The starting design was a nanobody modelled against an integrase DNA-binding domain-containing protein from Sphingomonadaceae, with its CDRs resting on a helical face and the stretch of chain that follows it.

Target: MLTDAAVRRIKPRDKAFKTQDMHGMYLLVQPGGGRYWRWDYRHDGKRGTVALGVYPNVSLKEARERRENARKLLEKGINPSSYGKLTRGVAAFRPEIRSPPSPTNG

Starting nanobody: QVQLQESGGGLVQPGGSLRLSCIASGRTFSIYALGWFRQVPGKERTFVSGIVVIDGKIYYVNSVKGRFTISRDRAKNTVYLQMNSLKPEDTAVYYCAARNVDDMKNYWGQGTQVTVSS

Co-folded model of the target and the binder:
């Protein structure tokens, strides 16, 4: 389990490496210094990975919040990689009040 | 569950700028999408810009690309819409929106009027 202090002290190495937090979330550290939050999970027996953001713009606390929200989507049967990858984020704001009938119900 | 309060609307000349703010309160840690919609009288609300919180991706409708910038201040639970190079066509009531993963419902603010007079 990572702490804020531990994350701040991590330095790049010659090769990319992972530093584990909890529940399949980790910080991927690239040789160029980039630090990326990732979450590994399973859906329908297959492994998937969600990009949760870039440290330090995305803090440890926020990465954990994003992971929890992705986990809740997974519990509802929604693959979090497909949801974000398909850019259905615009569609995620569909009004609860249905528009008049049309050929496409989004 | 989630309460949203917009501010920053007003009257501005074409080519002018406004910055809208939206403060979220309540169960904000379960919000997975944040954004802005706008509505002209007699028409449906239409998407302007949004952030998908899970992966941080940002989206704009084509008519505002290059002119509007969405951002958020996590510490203040606030999302912003910086609107530059405003046109009369941008005149609308602007609504902040949030989608909660717990109930899969959209939450809306009261709206703030933006008027671009020519």
């Amino acid at each position: 389990m990572l702490t804020d202090a531990a994350v701040r002290r991590i330095k790049p190495r010659d090769k990319a490496f992972k530093t584990q937090d909890m529940h399949g979330m980790y910080l991927l550290v690239q040789p160029g210094g980039g630090r990326y939050w990732r979450w590994d999970y399973r859906h329908d027996g297959k492994r998937g990975t969600v990009a949760l953001g870039v440290y330090p713009n995305v803090s440890l606390k926020e990465a954990r919040e994003r992971r929890e929200n992705a986990r809740k989507l997974l519990e509802k049967g929604i693959n979090p990689s497909s949801y974000g990858k398909l850019t259905r984020g615009v569609a995620a704001f569909r009004p609860e009040i249905r528009s008049p009938p049309s050929p496409t119900n989004g | 569950q989630v309460q949203l309060q917009e501010s920053g609307g007003g009257l501005v000349q074409p080519g002018g700028s406004l910055r809208l703010s939206c403060i979220a309160s309540g169960r904000t840690f379960s919000i997975y999408a944040l954004g802005w919609f706008r509505q002209v009288p007699g028409k449906e609300r239409t998407f302007v810009s949004g952030i998908v919180v899970i992966d941080g991706k940002i989206y704009y409708v084509n008519s505002v690309k290059g002119r509007f910038t969405i951002s958020r201040d996590r510490a203040k639970n606030t999302v912003y819409l910086q609107m530059n190079s405003l046109k009369p066509e941008d005149t609308a009531v602007y609504y902040c929106a949030a989608r909660n993963v717990d109930d899969m419902k959209n939450y809306w603010g009261q709206g703030t009027q933006v008027t671009v007079s020519s």

Numbering runs sequentially along each chain, not by an antibody scheme. The nanobody's Ile54, Val101 and Met104 gathered around target Leu73, while its Ala33, Phe37 and Ala97 met target Phe93. Salt bridges joined nanobody Arg74 to target Glu62 and nanobody Asp102 to target Lys72. Every structure and outcome here was computed, and none was measured in a lab. Each step mutated the template, meaning the best design up to that point, and was compared with it.

Step 1 was F29K/S30V/I54L. In CDR1, Phe29 had a backbone hydrogen bond to target Asn69 and Ser30 grazed the same helix, while CDR2's Ile54 lay against target Asn69, Ala70 and Leu73. The variant was predicted to bind worse and was dropped. It had no reliable pose. Leucine is as hydrophobic as isoleucine but branches differently, so shape may have mattered, though either CDR1 mutation could also have been responsible.

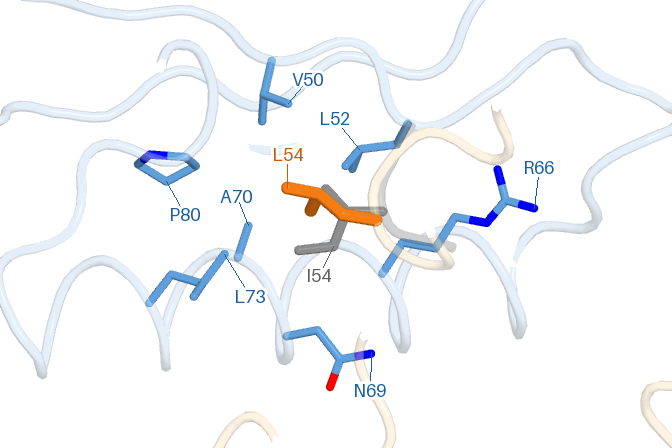
I54L near target Asn69, Ala70 and Leu73, with the old side chain gray, the new one orange and target residues blue. Throughout, dashed lines are the polar contacts of just the one model drawn; the text follows the consensus of the predictions, so the two can differ.

Step 2, S30N/Y32F/I54P, changed Ser30 and Ile54 again, along with Tyr32, which packed against target Tyr83 and hydrogen-bonded to it. This too was predicted to diminish binding, leaving the template unchanged. No convincing complex formed. Proline restricts the backbone and has less reach than isoleucine, which made it a plausible suspect.

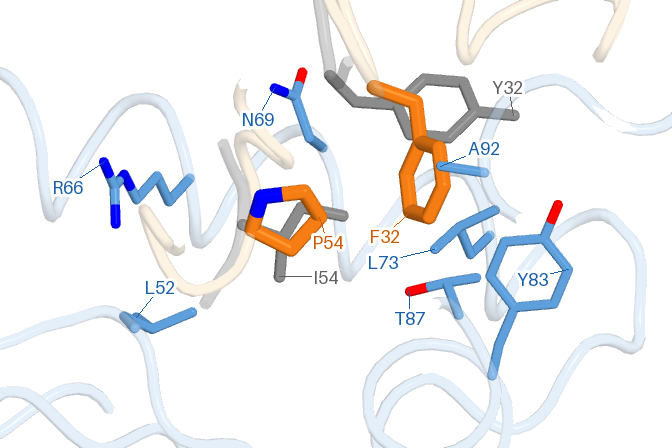
I54P and Y32F with target Asn69, Leu73 and Tyr83.

Step 3 tried Y32F/K57D, removing the hydroxyl from Tyr32 beside target Tyr83 and reversing the charge of Lys57, which only brushed target Gly84. The pair was predicted to bind better and became the template. Phe32 lost the hydrogen bond but packed on target Leu73 as well as Tyr83. Asp57 sat loosely near target Lys85, whose backbone gained a hydrogen bond from nanobody Tyr59. Both nonpolar packing and a more compatible charge may have helped.

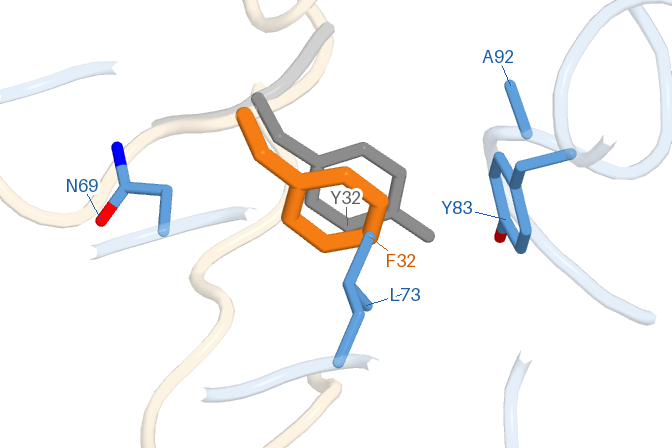
Y32F beside target Leu73 and Tyr83.

In step 4, F32N/V52I/A98S replaced that ring on target Leu73 and Tyr83, plus two peripheral residues: Val52 near target Gly84 and Ala92, and Ala98 near target Phe93. Predicted binding was far worse, so none was kept. The nanobody could not be placed with confidence, perhaps because a small polar amide covers a hydrophobic patch poorly.

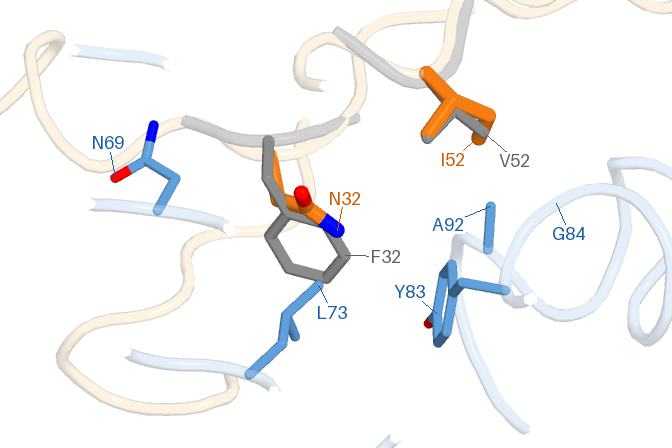
F32N and V52I on the earlier pose, near target Leu73, Tyr83 and Gly84.

Step 5 combined S30A/D102F. Ser30 skimmed target Asn69 and Lys72, and CDR3's Asp102 formed the salt bridge with that lysine. The mutations were predicted to diminish binding sharply and were discarded. There was no dependable pose to inspect, but phenylalanine cannot pair with a charge as aspartate does.

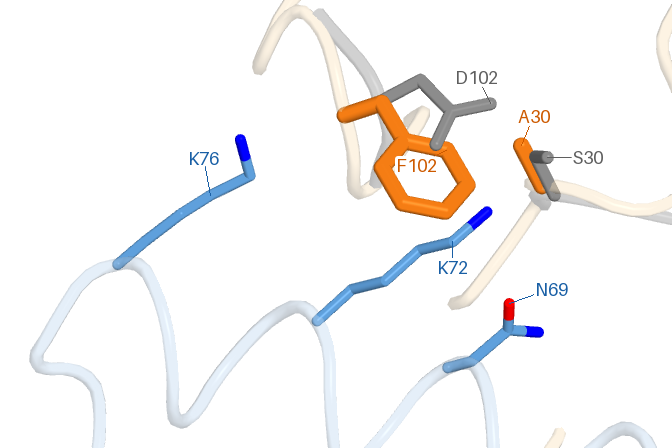
D102F and S30A on the earlier pose, with target Asn69, Lys72 and Lys76.

Step 6, I54E/Y59S, altered two CDR2 contacts: Ile54 on the target helix, and Tyr59, which hydrogen-bonded to the backbone of target Gly84 and Lys85 and packed on Gly84, Arg88 and Gly89. The result was predicted to bind far worse, and the template stayed. No trustworthy pose emerged. Placing a charge against target Ala70 and Leu73 was probably costly, as losing the tyrosine ring may have been.

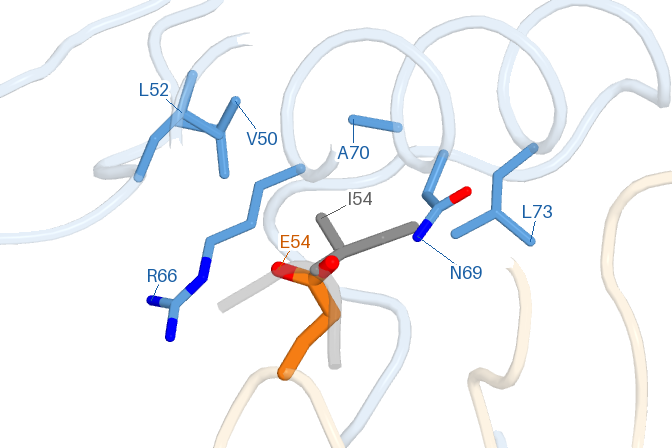
I54E among target Arg66, Asn69, Ala70 and Leu73.

Step 7 stayed in CDR2 with V53T/G56D. Val53 held target Arg66 through a backbone hydrogen bond, and Gly56 hardly reached it. These mutations were predicted to boost binding greatly, and both entered the template. Thr53 kept the backbone bond, and Asp56 added a salt bridge to Arg66. That arginine also lay close to the nanobody's own Arg72 and Arg74, so an acid may have eased repulsion as well. Threonine's share was not tested separately.

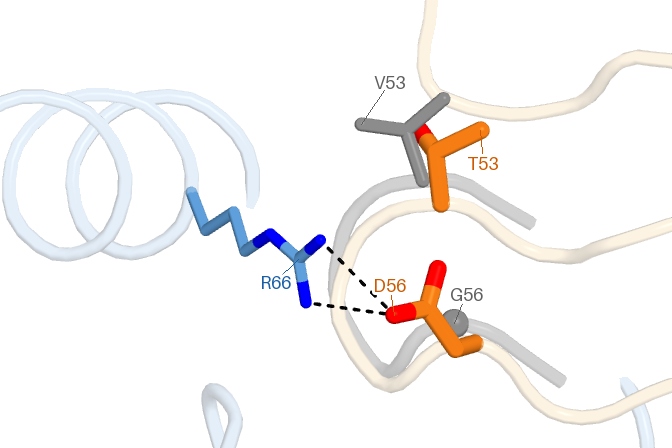
V53T and G56D beside target Arg66.

For step 8, I54E/N106R, the residues replaced were Ile54, still on target Asn69, Ala70 and Leu73, and CDR3's Asn106, which packed on target Phe93 and hydrogen-bonded to the backbone of Phe93 and Arg94. Much worse binding was predicted, and the pair was set aside. The pose was uncertain again. Glu54 had now appeared in two such variants with different partners, strengthening the case against it.

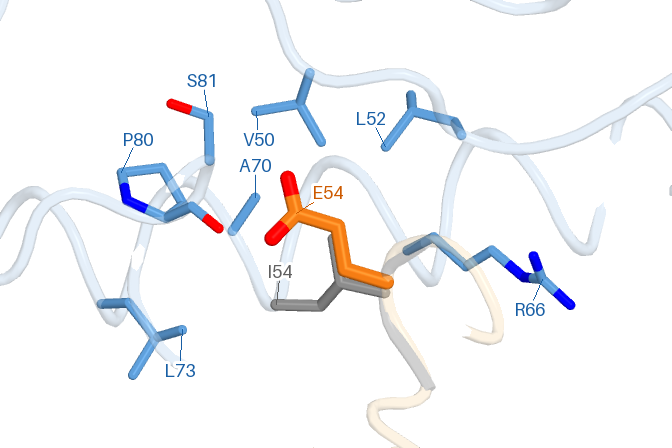
I54E on the earlier pose, near target Arg66, Ala70 and Leu73.

Step 9 made two small CDR1 mutations, I31V/G35S. Ile31 had only slight contact with target Asn69, as did Gly35 with target Phe93. The variant was predicted to bind better and took over as template. Val31 remained marginal, but Ser35 packed on Phe93, possibly filling space that glycine had left. Nanobody Tyr59 also reached Phe93, Arg99 bonded to target Tyr83, and Trp108 met target Pro95, while some packing by nanobody Phe47, Tyr59 and Ala97 was lost.

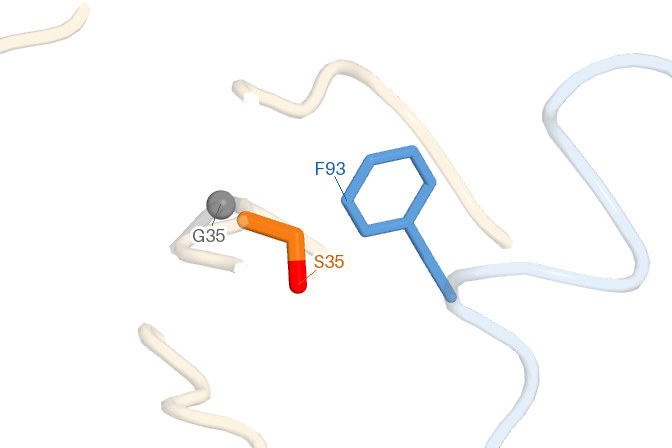
G35S next to target Phe93.

Step 10 was T53S/I54D, at Thr53's backbone bond to target Arg66 and Ile54's seat on the helix. It was predicted to diminish binding severely and went no further. No credible pose was found. Serine retains the same backbone groups, so the likelier problem was a short acid on a largely nonpolar surface.

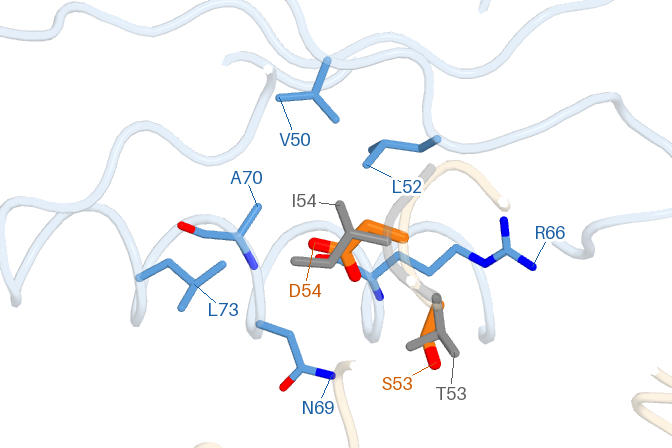
I54D and T53S on the earlier pose, with target Arg66, Ala70 and Leu73.

Step 11 introduced S35G/G50D/D56N. Ser35 packed on target Phe93, Gly50 just reached it, and Asp56 paired with target Arg66. This combination was predicted to bind far worse and was not adopted. Without a settled pose, the causes could not be separated: it removed the serine contact, put a charge near an aromatic ring and neutralized a salt bridge partner.

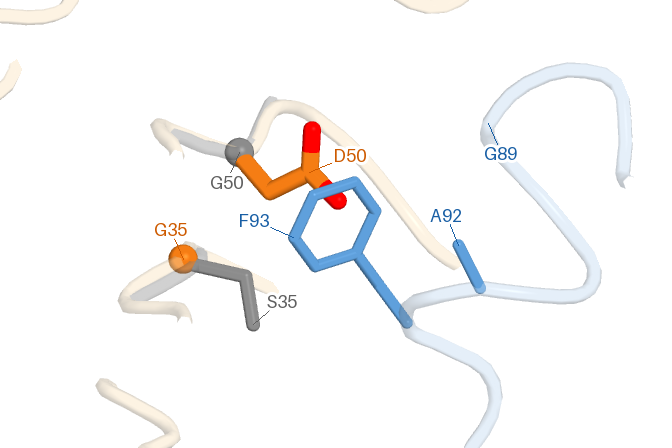
G50D and S35G on the earlier pose, near target Gly89, Ala92 and Phe93.

In step 12, A33G/D56N trimmed the methyl with which Ala33 touched target Phe93 and again changed Asp56 opposite target Arg66. The prediction was a steep loss of binding, so the template stood. The complex was again poorly defined. Asparagine has roughly aspartate's shape without its charge, suggesting that the charge mattered, although Gly33 could also have loosened CDR1.

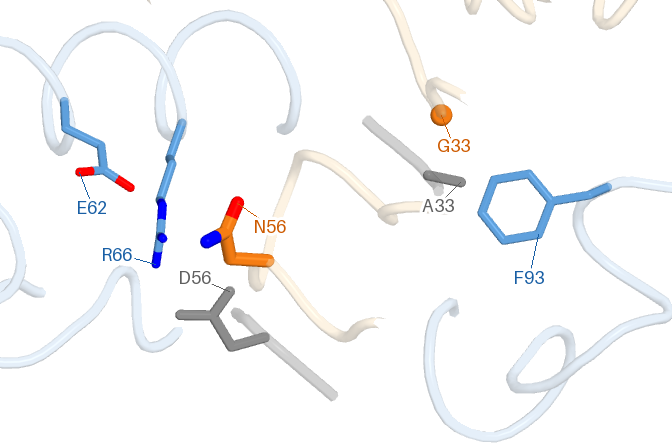
D56N and A33G with target Glu62, Arg66 and Phe93.

Step 13 tested F32L/N106M, exchanging the ring on target Leu73 and Tyr83 and the amide bonded to the backbone of target Phe93 and Arg94. It was predicted to bind about as well as the template, which was retained. Leu32 kept both packing partners, Met106 traded the hydrogen bonds for packing on Phe93, and nanobody Tyr59 lost contact with target Lys85. Position 32 apparently needed hydrophobic bulk more than an aromatic ring.

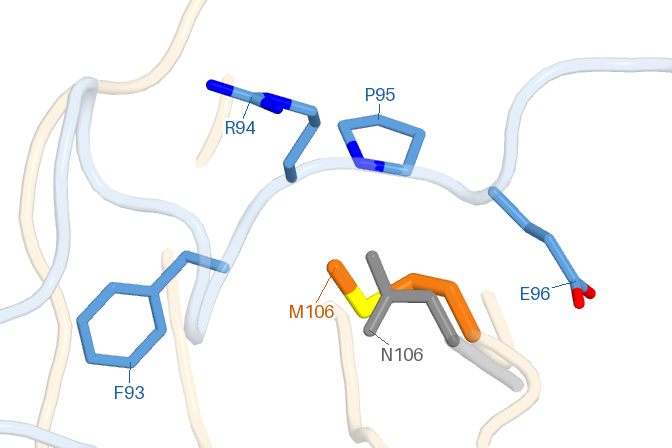
N106M alongside target Phe93, Arg94 and Pro95.

Step 14, F29N/I51L/D102G, spanned all three CDRs. Phe29 had its backbone bond to target Asn69, Ile51 grazed target Phe93, and Asp102 paired with target Lys72. Binding was predicted to be much worse, and the mutations were dropped. Asn29 only brushed target Glu65 and Asn69, Leu51 stayed peripheral, and nanobody Tyr59 slipped off target Lys85. Gly102 made a backbone bond to target Lys76, which probably could not make up for the missing salt bridge.

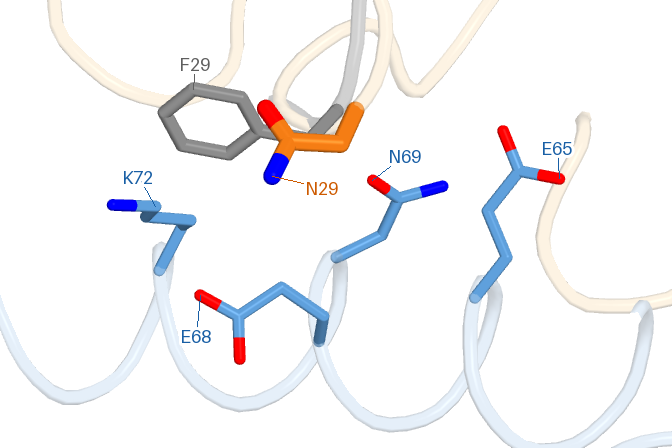
F29N near target Glu65, Asn69 and Lys72, with the old binder laid onto the new pose.

Step 15 rewrote CDR1 with F29I/S30T/F32E. Phe29 and Ser30 were at target Asn69, and Phe32 covered target Leu73 and Tyr83. The set was predicted to diminish binding heavily and was left behind. It gave no reliable pose. As with Asn32, a polar side chain seemed ill suited to a patch that had accepted tyrosine, phenylalanine and leucine.

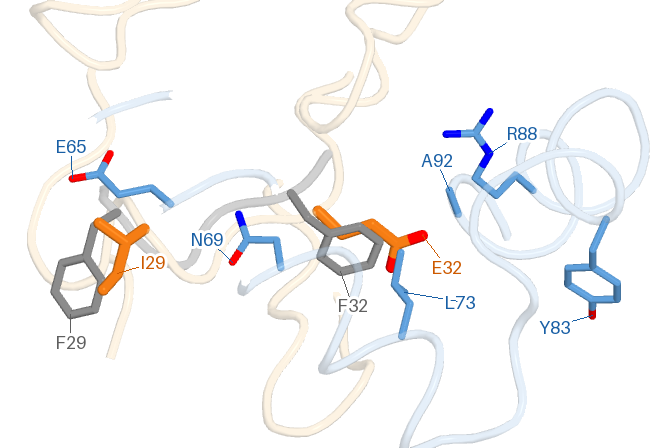
F32E and F29I with target Asn69, Leu73 and Tyr83.

Step 16 brought in two acids, T53D/R99E. Thr53 had its backbone bond to target Arg66. CDR3's Arg99 hydrogen-bonded to target Tyr83 and the backbone of Ala92 and Arg94, and packed on Phe93. The variant was predicted to bind far worse, so nothing changed in the template. Its placement was uncertain. Glutamate cannot donate hydrogen bonds as arginine does, a likely cost, though Asp53 may have contributed.

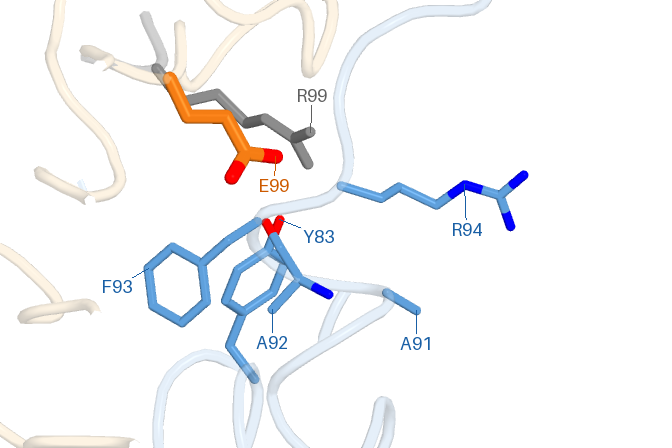
R99E on the earlier pose, among target Tyr83, Ala92, Phe93 and Arg94.

Step 17 was F29S/S30G/N106H. Phe29 bonded through its backbone to target Asn69, Ser30 skimmed that residue, and Asn106 bonded to the backbone of target Phe93 and Arg94. Together the mutations were predicted to boost binding, and they were carried forward. The pose shifted: Ser29 had no consistent contact, Gly30 remained marginal, and His106 packed on target Gly89. Nanobody Phe32 moved from target Tyr83 to Leu86, Ala33 and Ser35 left target Phe93, Ser35 bonded to the backbone of target Thr87, and Phe37 met target Arg88. The gain may have come from this reseating, but the contacts did not reveal which mutation drove it.

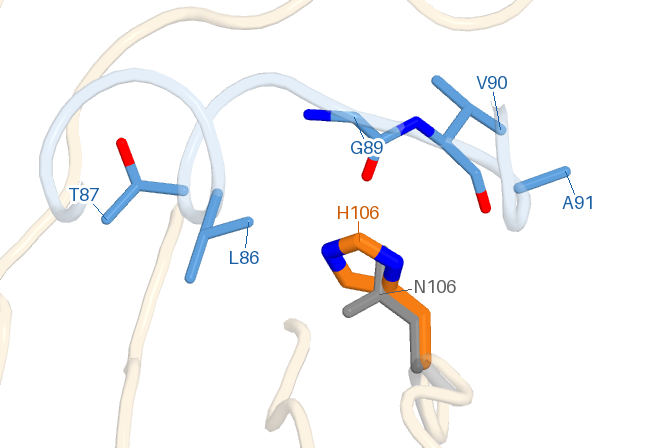
N106H near target Leu86, Thr87 and Gly89, with the old binder laid onto the new pose.

Step 18, T53R/Y59N, replaced Thr53 at target Arg66 and Tyr59, which now packed on target Gly84. It was predicted to bind much worse and was not kept. Arg53 preserved the backbone bond and formed salt bridges with target Glu62 and Glu65, while Asn59 scarcely reached Gly84. The pose moved again, returning nanobody Phe32 to target Tyr83 and Asn69 and undoing the new contacts with target Leu86, Thr87 and Arg88. The added salt bridges apparently did not compensate.

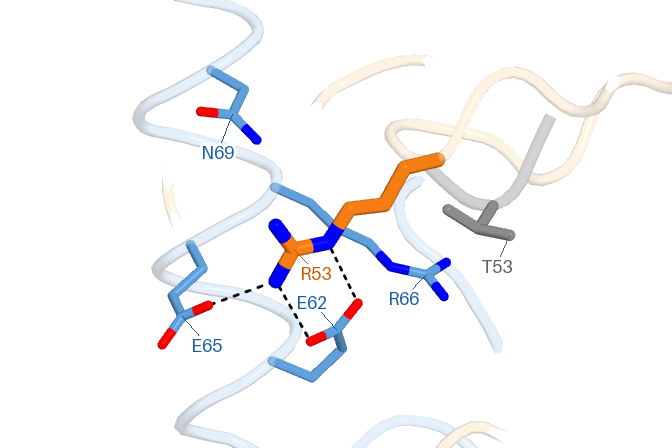
T53R with target Glu62, Glu65, Arg66 and Asn69.

The best design overall was the template from step 17, carrying F29S/S30G/I31V/Y32F/G35S/V53T/G56D/K57D/N106H. It had a confidently modelled interface and was predicted to bind far better than the start.

Final nanobody: QVQLQESGGGLVQPGGSLRLSCIASGRTSGVFALSWFRQVPGKERTFVSGIVTIDDDIYYVNSVKGRFTISRDRAKNTVYLQMNSLKPEDTAVYYCAARNVDDMKHYWGQGTQVTVSS

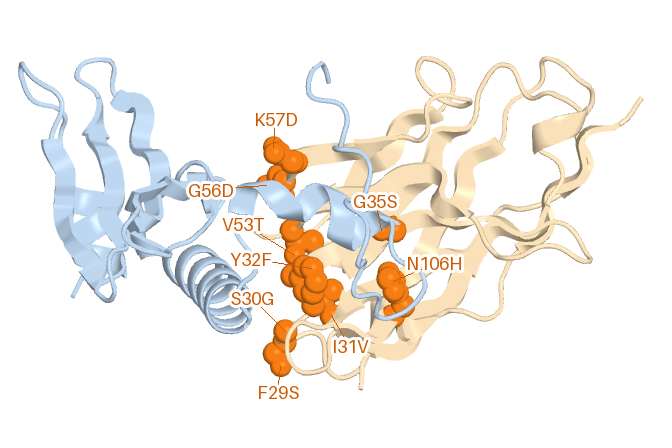
The whole final complex, with the target pale blue, the nanobody pale orange and side chains that differ from the start as orange spheres.

For this target, the predictions favored a hydrophobic core flanked by matched charges, though mutations always came in groups and single-position lessons remain inferences. The core was the target surface around Ala70, Leu73, Tyr83 and Leu86, covered by the nanobody's Ile54, Phe32, Val52, Val101 and Met104. Position 32 suited phenylalanine or leucine, whereas every variant that replaced Ile54, even with leucine, was predicted to bind worse.

At the rim, the favored arrangement set nanobody Asp56 against target Arg66, Asp102 against target Lys72, and Arg74 against target Glu62. Nanobody Thr53 and Val31 supplied backbone bonds to target Arg66 and Asn69. Along the target's Gly84 to Gly89 stretch, the preferred design used Ser35 and Arg99 to bond to the backbone, with Phe37, Phe47, Tyr59 and His106 for packing.

The predictions argued against polar or charged side chains at nanobody positions 32 and 54, removing the acids at 56 and 102, shrinking Tyr59 or reversing the charge of Arg99, and against new salt bridges that come at the expense of the surrounding fit.